# Binder design review: JAB domain-containing protein

The target was a JAB domain-containing protein from unclassified Xanthomonadaceae.

Target sequence: MLYDFENHYLLDFIPDGAIESGWLNPQCTCPKTAEETEAWVDAIASNMAKEIKSKPDYLEVEYVGVIYRHTDGQIKAGVILQGSSKNAPLGRAITESGTTPEMIMAVIHNHPEKSFSSGDKEKMINTLPSEGDWKNAEYLFKERESGITYYIIGTDHKIREYEYEDREEWIRKLVRLRTGSGNRRLVPTPSIPDDLPPPNPCPIHGESP

Starting minibinder sequence: MKEILKIIEKLIEKAKSEEEFSKIYVKIRMLEPNKEELGLSEEEVEEIYEEFFDAYEEYVEENQ

The two are predicted to dock like this:
Amino acid sequence: MLYDFENHYLLDFIPDGAIESGWLNPQCTCPKTAEETEAWVDAIASNMAKEIKSKPDYLEVEYVGVIYRHTDGQIKAGVILQGSSKNAPLGRAITESGTTPEMIMAVIHNHPEKSFSSGDKEKMINTLPSEGDWKNAEYLFKERESGITYYIIGTDHKIREYEYEDREEWIRKLVRLRTGSGNRRLVPTPSIPDDLPPPNPCPIHGESP
Amino acid sequence: MKEILKIIEKLIEKAKSEEEFSKIYVKIRMLEPNKEELGLSEEEVEEIYEEFFDAYEEYVEENQ
Repeated sequence: MLYDFENHYLLDFIPDGAIESGWLNPQCTCPKTAEETEAWVDAIASNMAKEIKSKPDYLEVEYVGVIYRHTDGQIKAGVILQGSSKNAPLGRAITESGTTPEMIMAVIHNHPEKSFSSGDKEKMINTLPSEGDWKNAEYLFKERESGITYYIIGTDHKIREYEYEDREEWIRKLVRLRTGSGNRRLVPTPSIPDDLPPPNPCPIHGESP
Repeated sequence: MKEILKIIEKLIEKAKSEEEFSKIYVKIRMLEPNKEELGLSEEEVEEIYEEFFDAYEEYVEENQ
């Protein structure tokens, strides 16, 4: 797909009287299905991940951001805040983005190297949500009463998505990895492309959701 | 087998990097919302997902 950013800008420029003259009405480009909505959130997350990866210390400390449904109906990226080597200020990220927990669709943060010891198992664990991440997801799920997506940027510089509804499977896999000797069956979700274009504003509803 | 599935299968067979699997993943994810237009059954979409995840699992195991 090419949501051509320039094509969306061209569609936003409609001369006065074009509709009355039979000029083609611009079509709504907002996501209409759950799958299209997920693709929009992925694109926002991919671009937020680029910002996090641009921080000189992102392998040393956690950064966190949220993706939320704005009161105008659009899906927006929140602010990205710096945390510590062990945690990130999710509550502040929500508040400083001007939103509330029930509007949060997704959380994105990185897992720095200092959070994990070296080794093959620890590198695999680095690609997964932590127990704390699932507790935050549970909190947001209860407030929103809808699905919550967690995006993890591992030390492999890849962004991966995890759905709260799949948490029991991922928690089970993590426990097996930590307690099992020679377990080689942990496979994280596939990563999301680093080069997803940012969502373009809907020509009818303005800024991208 | 539909041509789109054959193309995806060839991409899966050739994939050798996380980046390549990542691009295939997003293509497969768009099959469901376009299933009717593409003439795909639910079973065909499930089969290509299974094939993809089997290949990705092998890739991850070889590169851990």

All structures and binding changes described here were computed predictions, not experimental observations.

## The target's loop from Arg185 to Pro193

Round 1 made the binder swaps p.Glu18Asp + p.Ser22Glu in helix 2. Glu18 had formed a salt bridge with target Arg160, Ser22 had rested against target Pro193, and both had hydrogen-bonded to the backbone and side chain of target Ser191. The pair was predicted to diminish binding sharply. No reliable bound arrangement emerged, perhaps because aspartate fell short of its partners or glutamate crowded the loop.

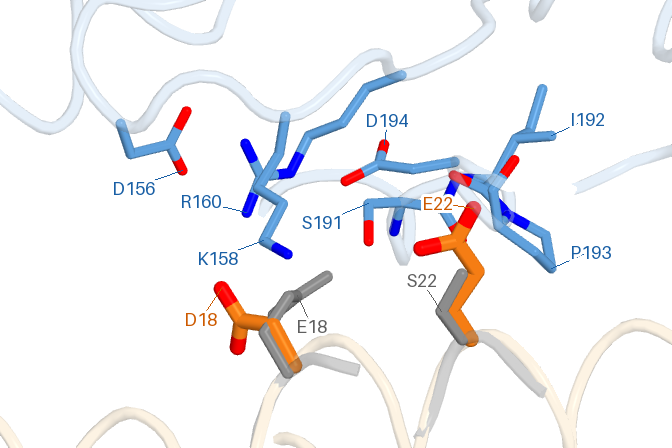
The swaps p.Glu18Asp + p.Ser22Glu are overlaid on the earlier pose, with old side chains gray, new ones orange, and target residues, including Arg160 and Ser191, blue. Here and below, any dashes link polar atoms that lie close in one sampled model; the text counts only contacts that most of the models share.

Round 2 tried p.Phe52Met + p.Tyr56Trp in helix 3. Both original rings had lain against target Pro190, and Tyr56 had also met target Val187. Predicted binding was greatly diminished, and the variant could not be placed with confidence. Aromatic faces stack well on proline, so removing one ring or enlarging the other may have spoiled the fit.

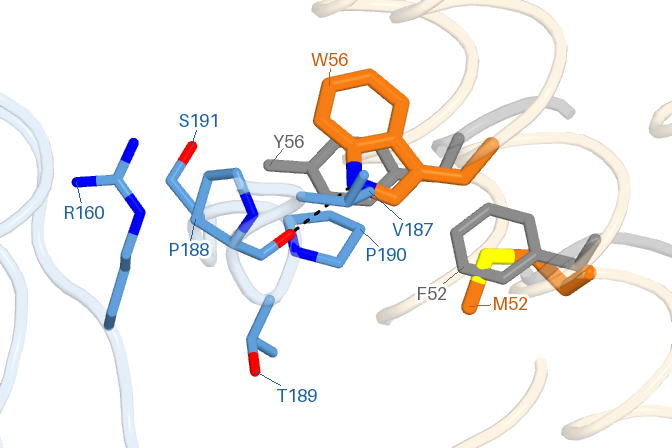
The swaps p.Phe52Met + p.Tyr56Trp appear with target Val187 and Pro190.

Round 3 combined p.Ser22Glu + p.Glu57Leu, replacing the serine bonded to target Ser191 and a glutamate that had leaned on target Val187. This was predicted to diminish binding severely, leaving no dependable pose. Glutamate at binder position 22, shared with round 1, was a plausible cause, although it was never tested alone.

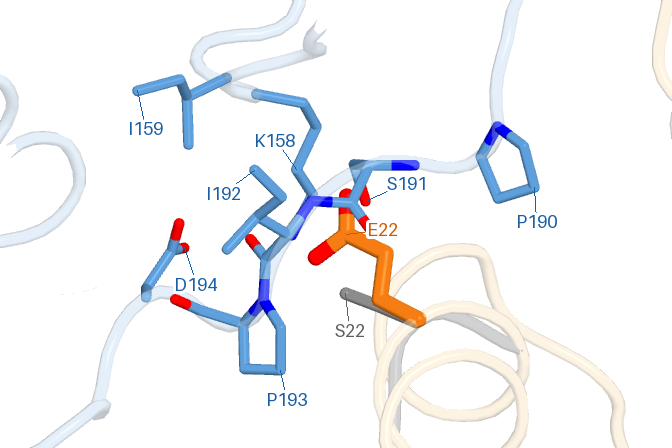
The swap p.Ser22Glu is laid onto the earlier pose near target Ser191, Ile192 and Pro193.

Round 4 introduced p.Glu61Leu near the end of helix 3, where the glutamate had only grazed target Arg185. The swap was predicted to boost binding, and the variant became the current lead. The binder shifted, with Leu61 settling against target Arg185 and Val187. Leucine probably offered a better nonpolar partner for the valine and the hydrocarbon stem of the arginine.

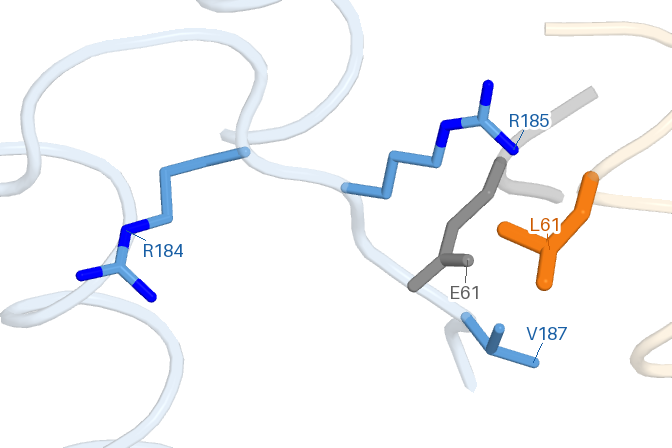
The swap p.Glu61Leu is shown with target Arg184, Arg185 and Val187.

Round 5 tested p.Glu18Ser alone, changing the residue that had engaged target Lys158, Arg160 and Ser191. Modelled binding diminished steeply relative to the current lead, and no trustworthy complex remained. The single swap showed that binder position 18 mattered, presumably because serine lacked the charge and reach to link the target's basic strand to its loop.

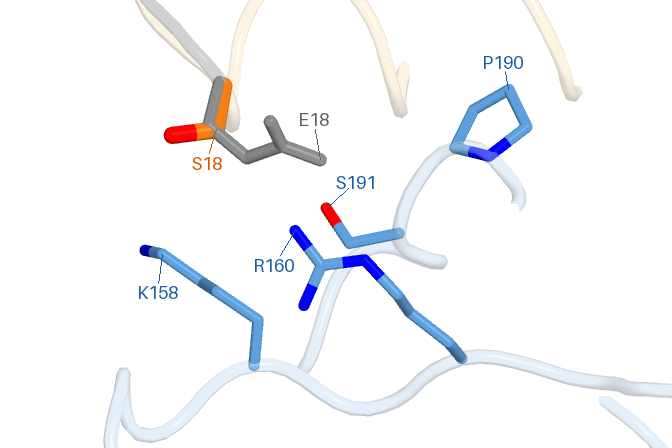
The swap p.Glu18Ser is superimposed on the earlier pose beside target Lys158, Arg160 and Ser191.

## Around target Glu35

Round 6 applied p.Pro33Lys + p.Leu61Glu. Binder Pro33 had touched Glu35 on a target helix, while Leu61 had covered target Arg185 and Val187. Together the swaps were predicted to diminish binding strongly, and the binder's placement became uncertain. Undoing round 4 probably contributed, but the starting design had docked with Glu61, which cast suspicion on Lys33 too. The contacts did not explain why lysine would fare badly near an acidic residue.

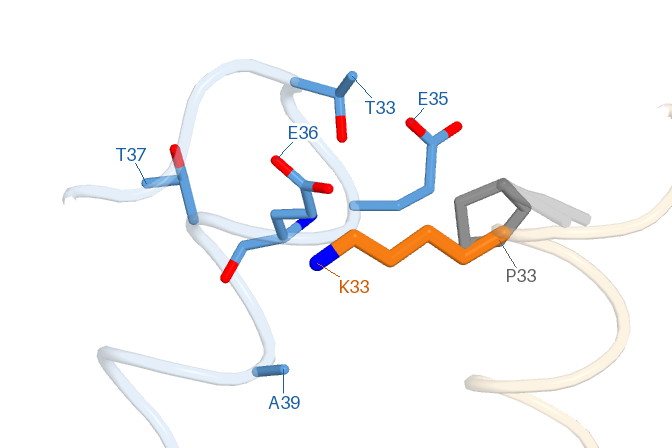
The swap p.Pro33Lys is drawn on the earlier pose with target Glu35, Glu36 and Ala39.

Round 7 paired p.Pro33Ala + p.Val45Ile, changing the same proline beside target Glu35 and a helix 3 valine with no lasting target contact. The prediction was a boost in binding, and both swaps joined the current lead. Ala33 still touched target Glu35, and Ile45 made no steady contact. Elsewhere, binder Ser22 gained a hydrogen bond to the backbone of target Ile192, Tyr25 gained one to target Glu161, and binder Lys35 formed a salt bridge with target Glu35. Removing proline may have relaxed the backbone, or isoleucine may have adjusted the binder's internal packing; neither swap could be credited alone.

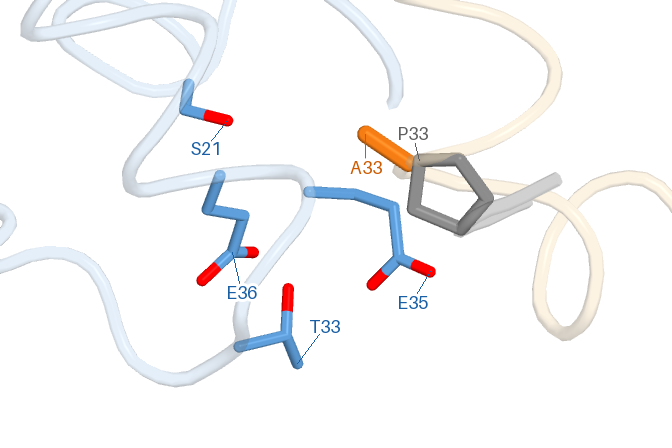
The swap p.Pro33Ala appears with target Thr33, Glu35 and Glu36.

## The binder's C-terminal end and helix 2 face

Round 8 made p.Glu57Leu + p.Gln64Lys. Glu57 had contacted target Val187, while the terminal Gln64 had touched target Arg185 and hydrogen-bonded to the backbone of target Leu186. Binding was predicted to diminish greatly, with no convincing pose. Lysine may have lost that bond and been repelled by the arginine, though Leu57, also present in round 3, could equally have been responsible.

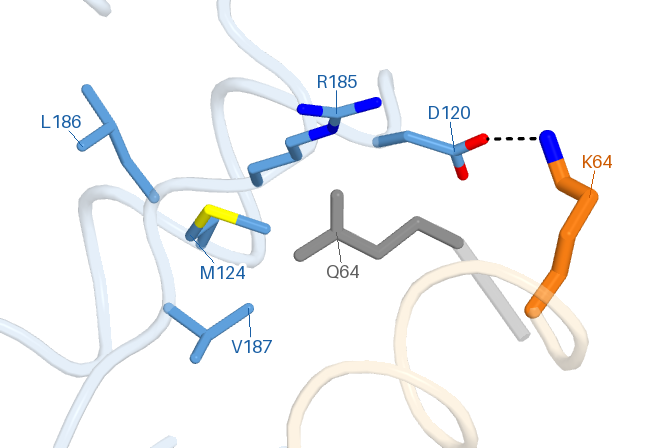
The swap p.Gln64Lys is shown with target Met124, Arg185 and Leu186.

Round 9 brought in aromatic rings through p.Glu18Phe + p.Met30Tyr. Glu18 had bonded to target Arg160 and Ser191, and Met30 had rested on target Ile19. Computed binding was sharply diminished, and the complex could not be modelled reliably. Phenylalanine could make none of the glutamate's side-chain bonds, a likely explanation given round 5. The tyrosine's effect remained unknown.

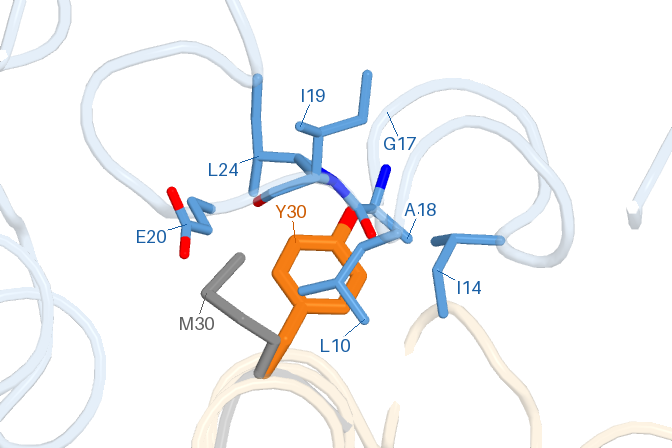
The swap p.Met30Tyr is overlaid on the earlier pose near target Ile14, Ile19 and Leu24.

Round 10 tried p.Tyr25His + p.Leu61Phe. Tyr25 had hydrogen-bonded to target Glu161 and lain against target Pro190 and Ile192. Leu61 had contacted target Arg185 and Val187, with its backbone bonded to the arginine. The pair was predicted to diminish binding and was not kept. Phe61 preserved the leucine's contacts, but His25 retained only target Pro190. In the shifted pose, binder Ser22 lost its hydrogen bonds to the loop, Glu19 approached the like-charged target Asp195, and Lys23 met target Pro193. This pattern suggested that histidine was too short, although the bulkier Phe61 might also have moved the binder.

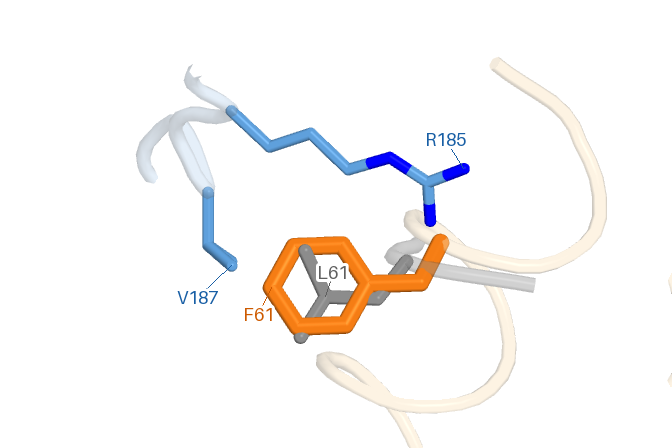
The swap p.Leu61Phe appears beside target Arg185 and Val187.

## The target's acidic patch and N-terminal region

Round 11 combined p.Ile8Leu + p.Arg29Ser. Ile8, in helix 1, had made no persistent target contact, whereas Arg29 had formed salt bridges with target Glu38, Asp42 and Glu161. The swaps were predicted to diminish binding severely, and no clear docking position emerged. Removing the positive charge from this acidic cluster seemed the likelier cause, though an effect of Leu8 on the fold was not excluded.

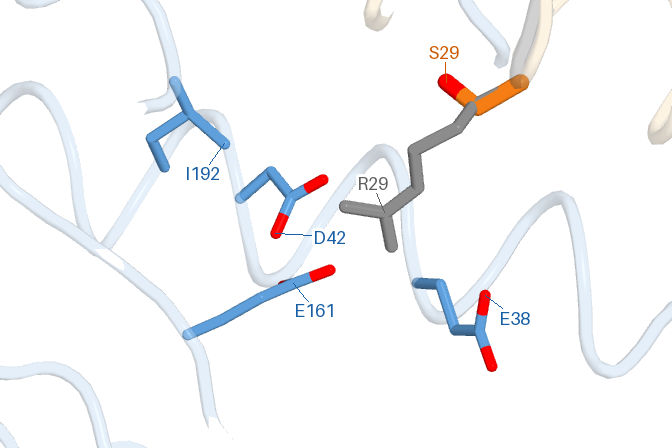
The swap p.Arg29Ser is laid onto the earlier pose with target Glu38, Asp42 and Glu161.

Round 12 introduced p.Lys27Leu + p.Asn34Ile at binder positions that had only brushed target His8 and Ala18, respectively. Predicted binding diminished by a large margin, without a dependable pose. Such faint contacts did not explain the result, although putting hydrophobic side chains in place of polar ones may have disturbed helix 2.

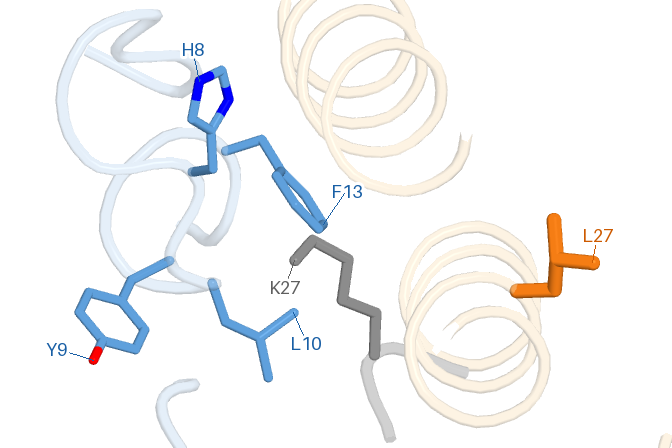
The swap p.Lys27Leu is drawn on the earlier pose near target His8, Leu10 and Phe13.

## Target Pro190 and its neighbours

Round 13 applied p.Glu18Ala + p.Ser22Asp. Glu18 had linked target Arg160 and Ser191, while Ser22 had bonded to target Ser191 and Ile192 and nestled against Pro193. The calculation predicted heavily diminished binding and left the binder's position unresolved. Alanine could not supply the salt bridge, and aspartate, lacking serine's hydroxyl donor, probably suited the loop backbone poorly.

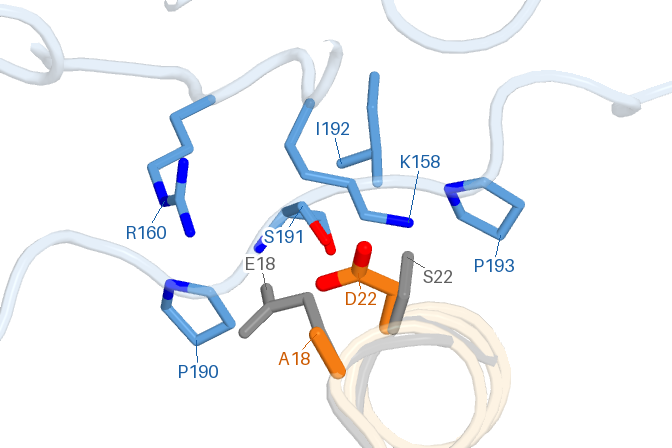
The swaps p.Glu18Ala + p.Ser22Asp are superimposed on the earlier pose with target Arg160, Ser191 and Ile192.

Round 14 shortened side chains with p.Ile4Val + p.Phe52Ala. Ile4 had touched target Phe13 and Ile14, and Phe52 had sat against target Pro190. These swaps were predicted to diminish binding greatly. No credible complex was found, possibly because alanine left a gap beside the proline, though trimming Ile4 may also have cost hydrophobic contact.

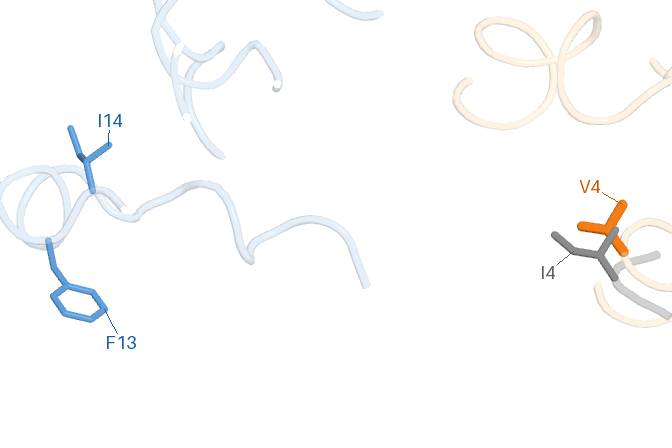
The swap p.Ile4Val is shown with target Phe13 and Ile14.

Round 15 made p.Leu31Thr + p.Phe52His, replacing a leucine without a regular target partner and the same ring beside target Pro190. Modelled binding was diminished drastically, and the pose was uncertain. Histidine may have been too small or polar to stand in for phenylalanine. Every replacement of binder Phe52 had fared badly, but always alongside another swap.

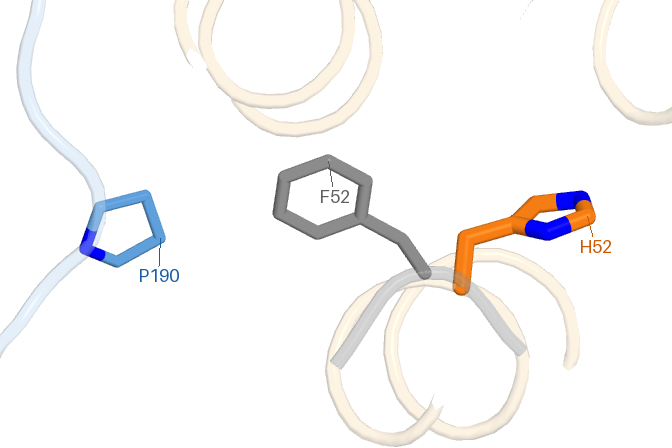
The swap p.Phe52His is overlaid on the earlier pose beside target Pro190.

Round 16 tested p.Val26Thr + p.Glu57Met. Val26 had contacted target Pro193 and Leu196, and Glu57 had lain along target Val187. Binding was predicted to diminish, so the current lead stayed. The pose moved, with Met57 still on target Val187 and Thr26 keeping target Pro193 but losing Leu196. A hydroxyl in place of a methyl group perhaps matched that nonpolar surface less well, though methionine could have contributed to the shift.

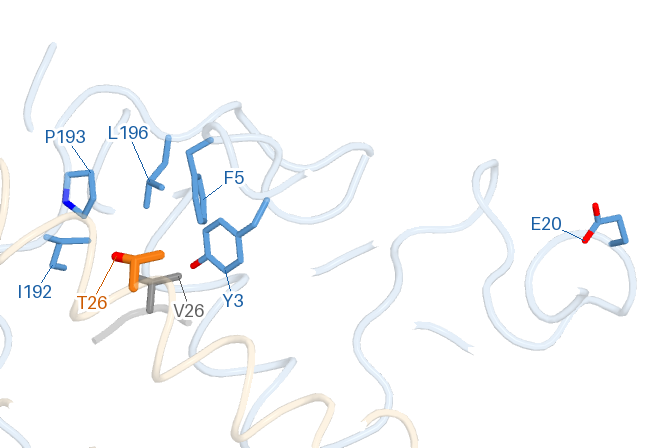
The swap p.Val26Thr appears with target Ile192, Pro193 and Leu196.

Round 17 paired p.Val60Leu + p.Leu61Asp. Both original residues had pressed against target Val187, and Leu61 had also engaged target Arg185. The combination was predicted to diminish binding steeply, giving no reliable placement. Despite the nearby arginine, an acid at binder position 61 again appeared less suitable than leucine, in line with round 4. The larger Leu60 may have added crowding.

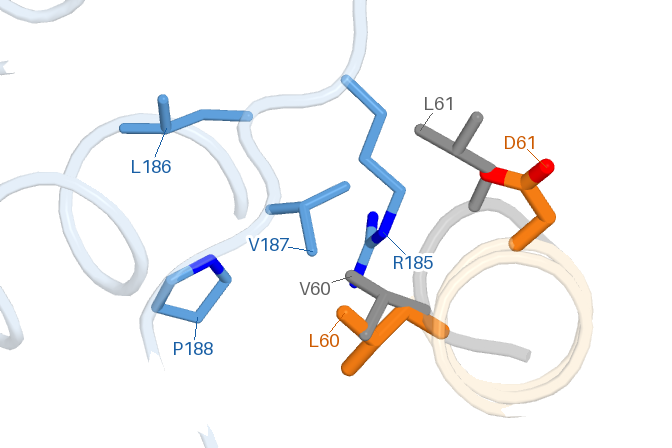
The swaps p.Val60Leu + p.Leu61Asp are shown with target Arg185, Leu186 and Val187.

## The target's helix from Glu35 to Asp42

Round 18 introduced p.Arg29Lys + p.Glu32Asn. Arg29 had paired with target Glu38, Asp42 and Glu161, while Glu32 had sat against the similarly charged target Glu35. The swaps were predicted to boost binding, and both entered the current lead. Lys29 kept the salt bridges and also lay against target Glu38. Asn32 only skimmed target Glu35, and binder Asn34 gained contact with target Trp23. Relief of charge repulsion was a plausible reason, but it could not be separated from a better fit by lysine.

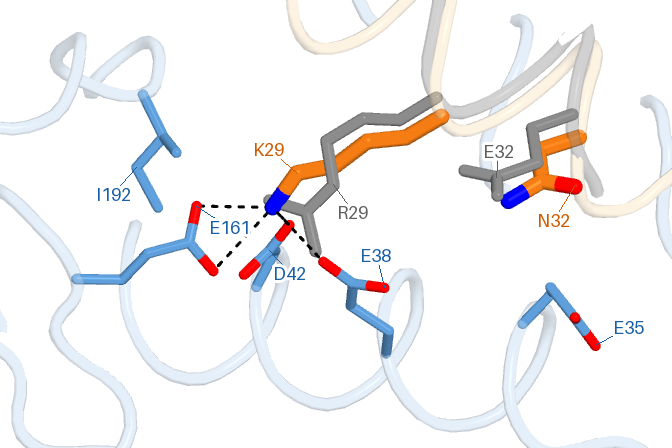
The swaps p.Arg29Lys + p.Glu32Asn appear with target Glu35, Glu38, Asp42 and Glu161.

## The whole interface

The best design came from round 18 and carried p.Arg29Lys + p.Glu32Asn + p.Pro33Ala + p.Val45Ile + p.Glu61Leu. Together these swaps were predicted to boost binding greatly over the starting design, with a confidently modelled interface.

Final binder sequence: MKEILKIIEKLIEKAKSEEEFSKIYVKIKMLNANKEELGLSEEEIEEIYEEFFDAYEEYVLENQ

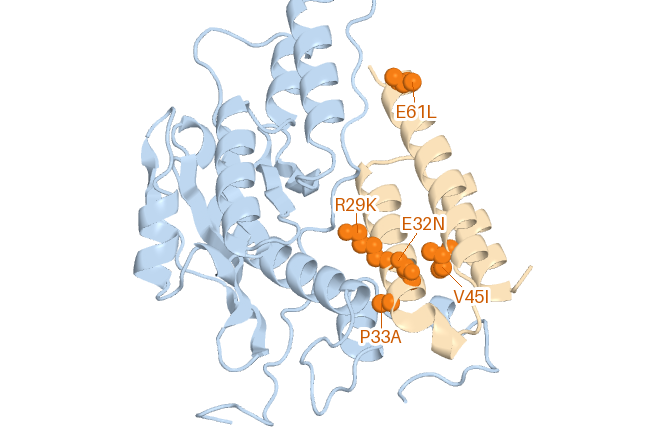
The whole final complex is shown with the target pale blue, the binder pale orange, and side chains that differ from the start as orange spheres.

The predictions favored a binder that held the target's Arg185 to Pro193 loop with both polar and nonpolar groups. On helix 2, that meant glutamate at position 18 to reach target Arg160 and Ser191, a small serine at 22 to bond with the loop backbone, tyrosine at 25 to span target Pro190 and Glu161, and valine at 26 against target Pro193. On helix 3, the aromatic Phe52, Phe53 and Tyr56 met target Pro190, while Glu57, Val60 and Leu61 covered target Val187. Just beyond them, binder Gln64 bonded to the backbone of target Leu186.

Away from the loop, the predictions favored a positive side chain at binder position 29, facing target Glu38, Asp42 and Glu161, with a neutral residue at 32 and alanine at 33 near target Glu35. Binder Met30, Leu31, Asn34 and Leu38 also gathered around target Trp23 in the final model.

The predictions argued against replacing binder Glu18, placing acids at positions 22 or 61, removing the charge at 29, or exchanging the rings at 25, 52 and 56. Only positions 18 and 61 were tested by single swaps, so the firmest predicted preferences were a long acidic side chain at the former and a hydrophobic leucine at the latter.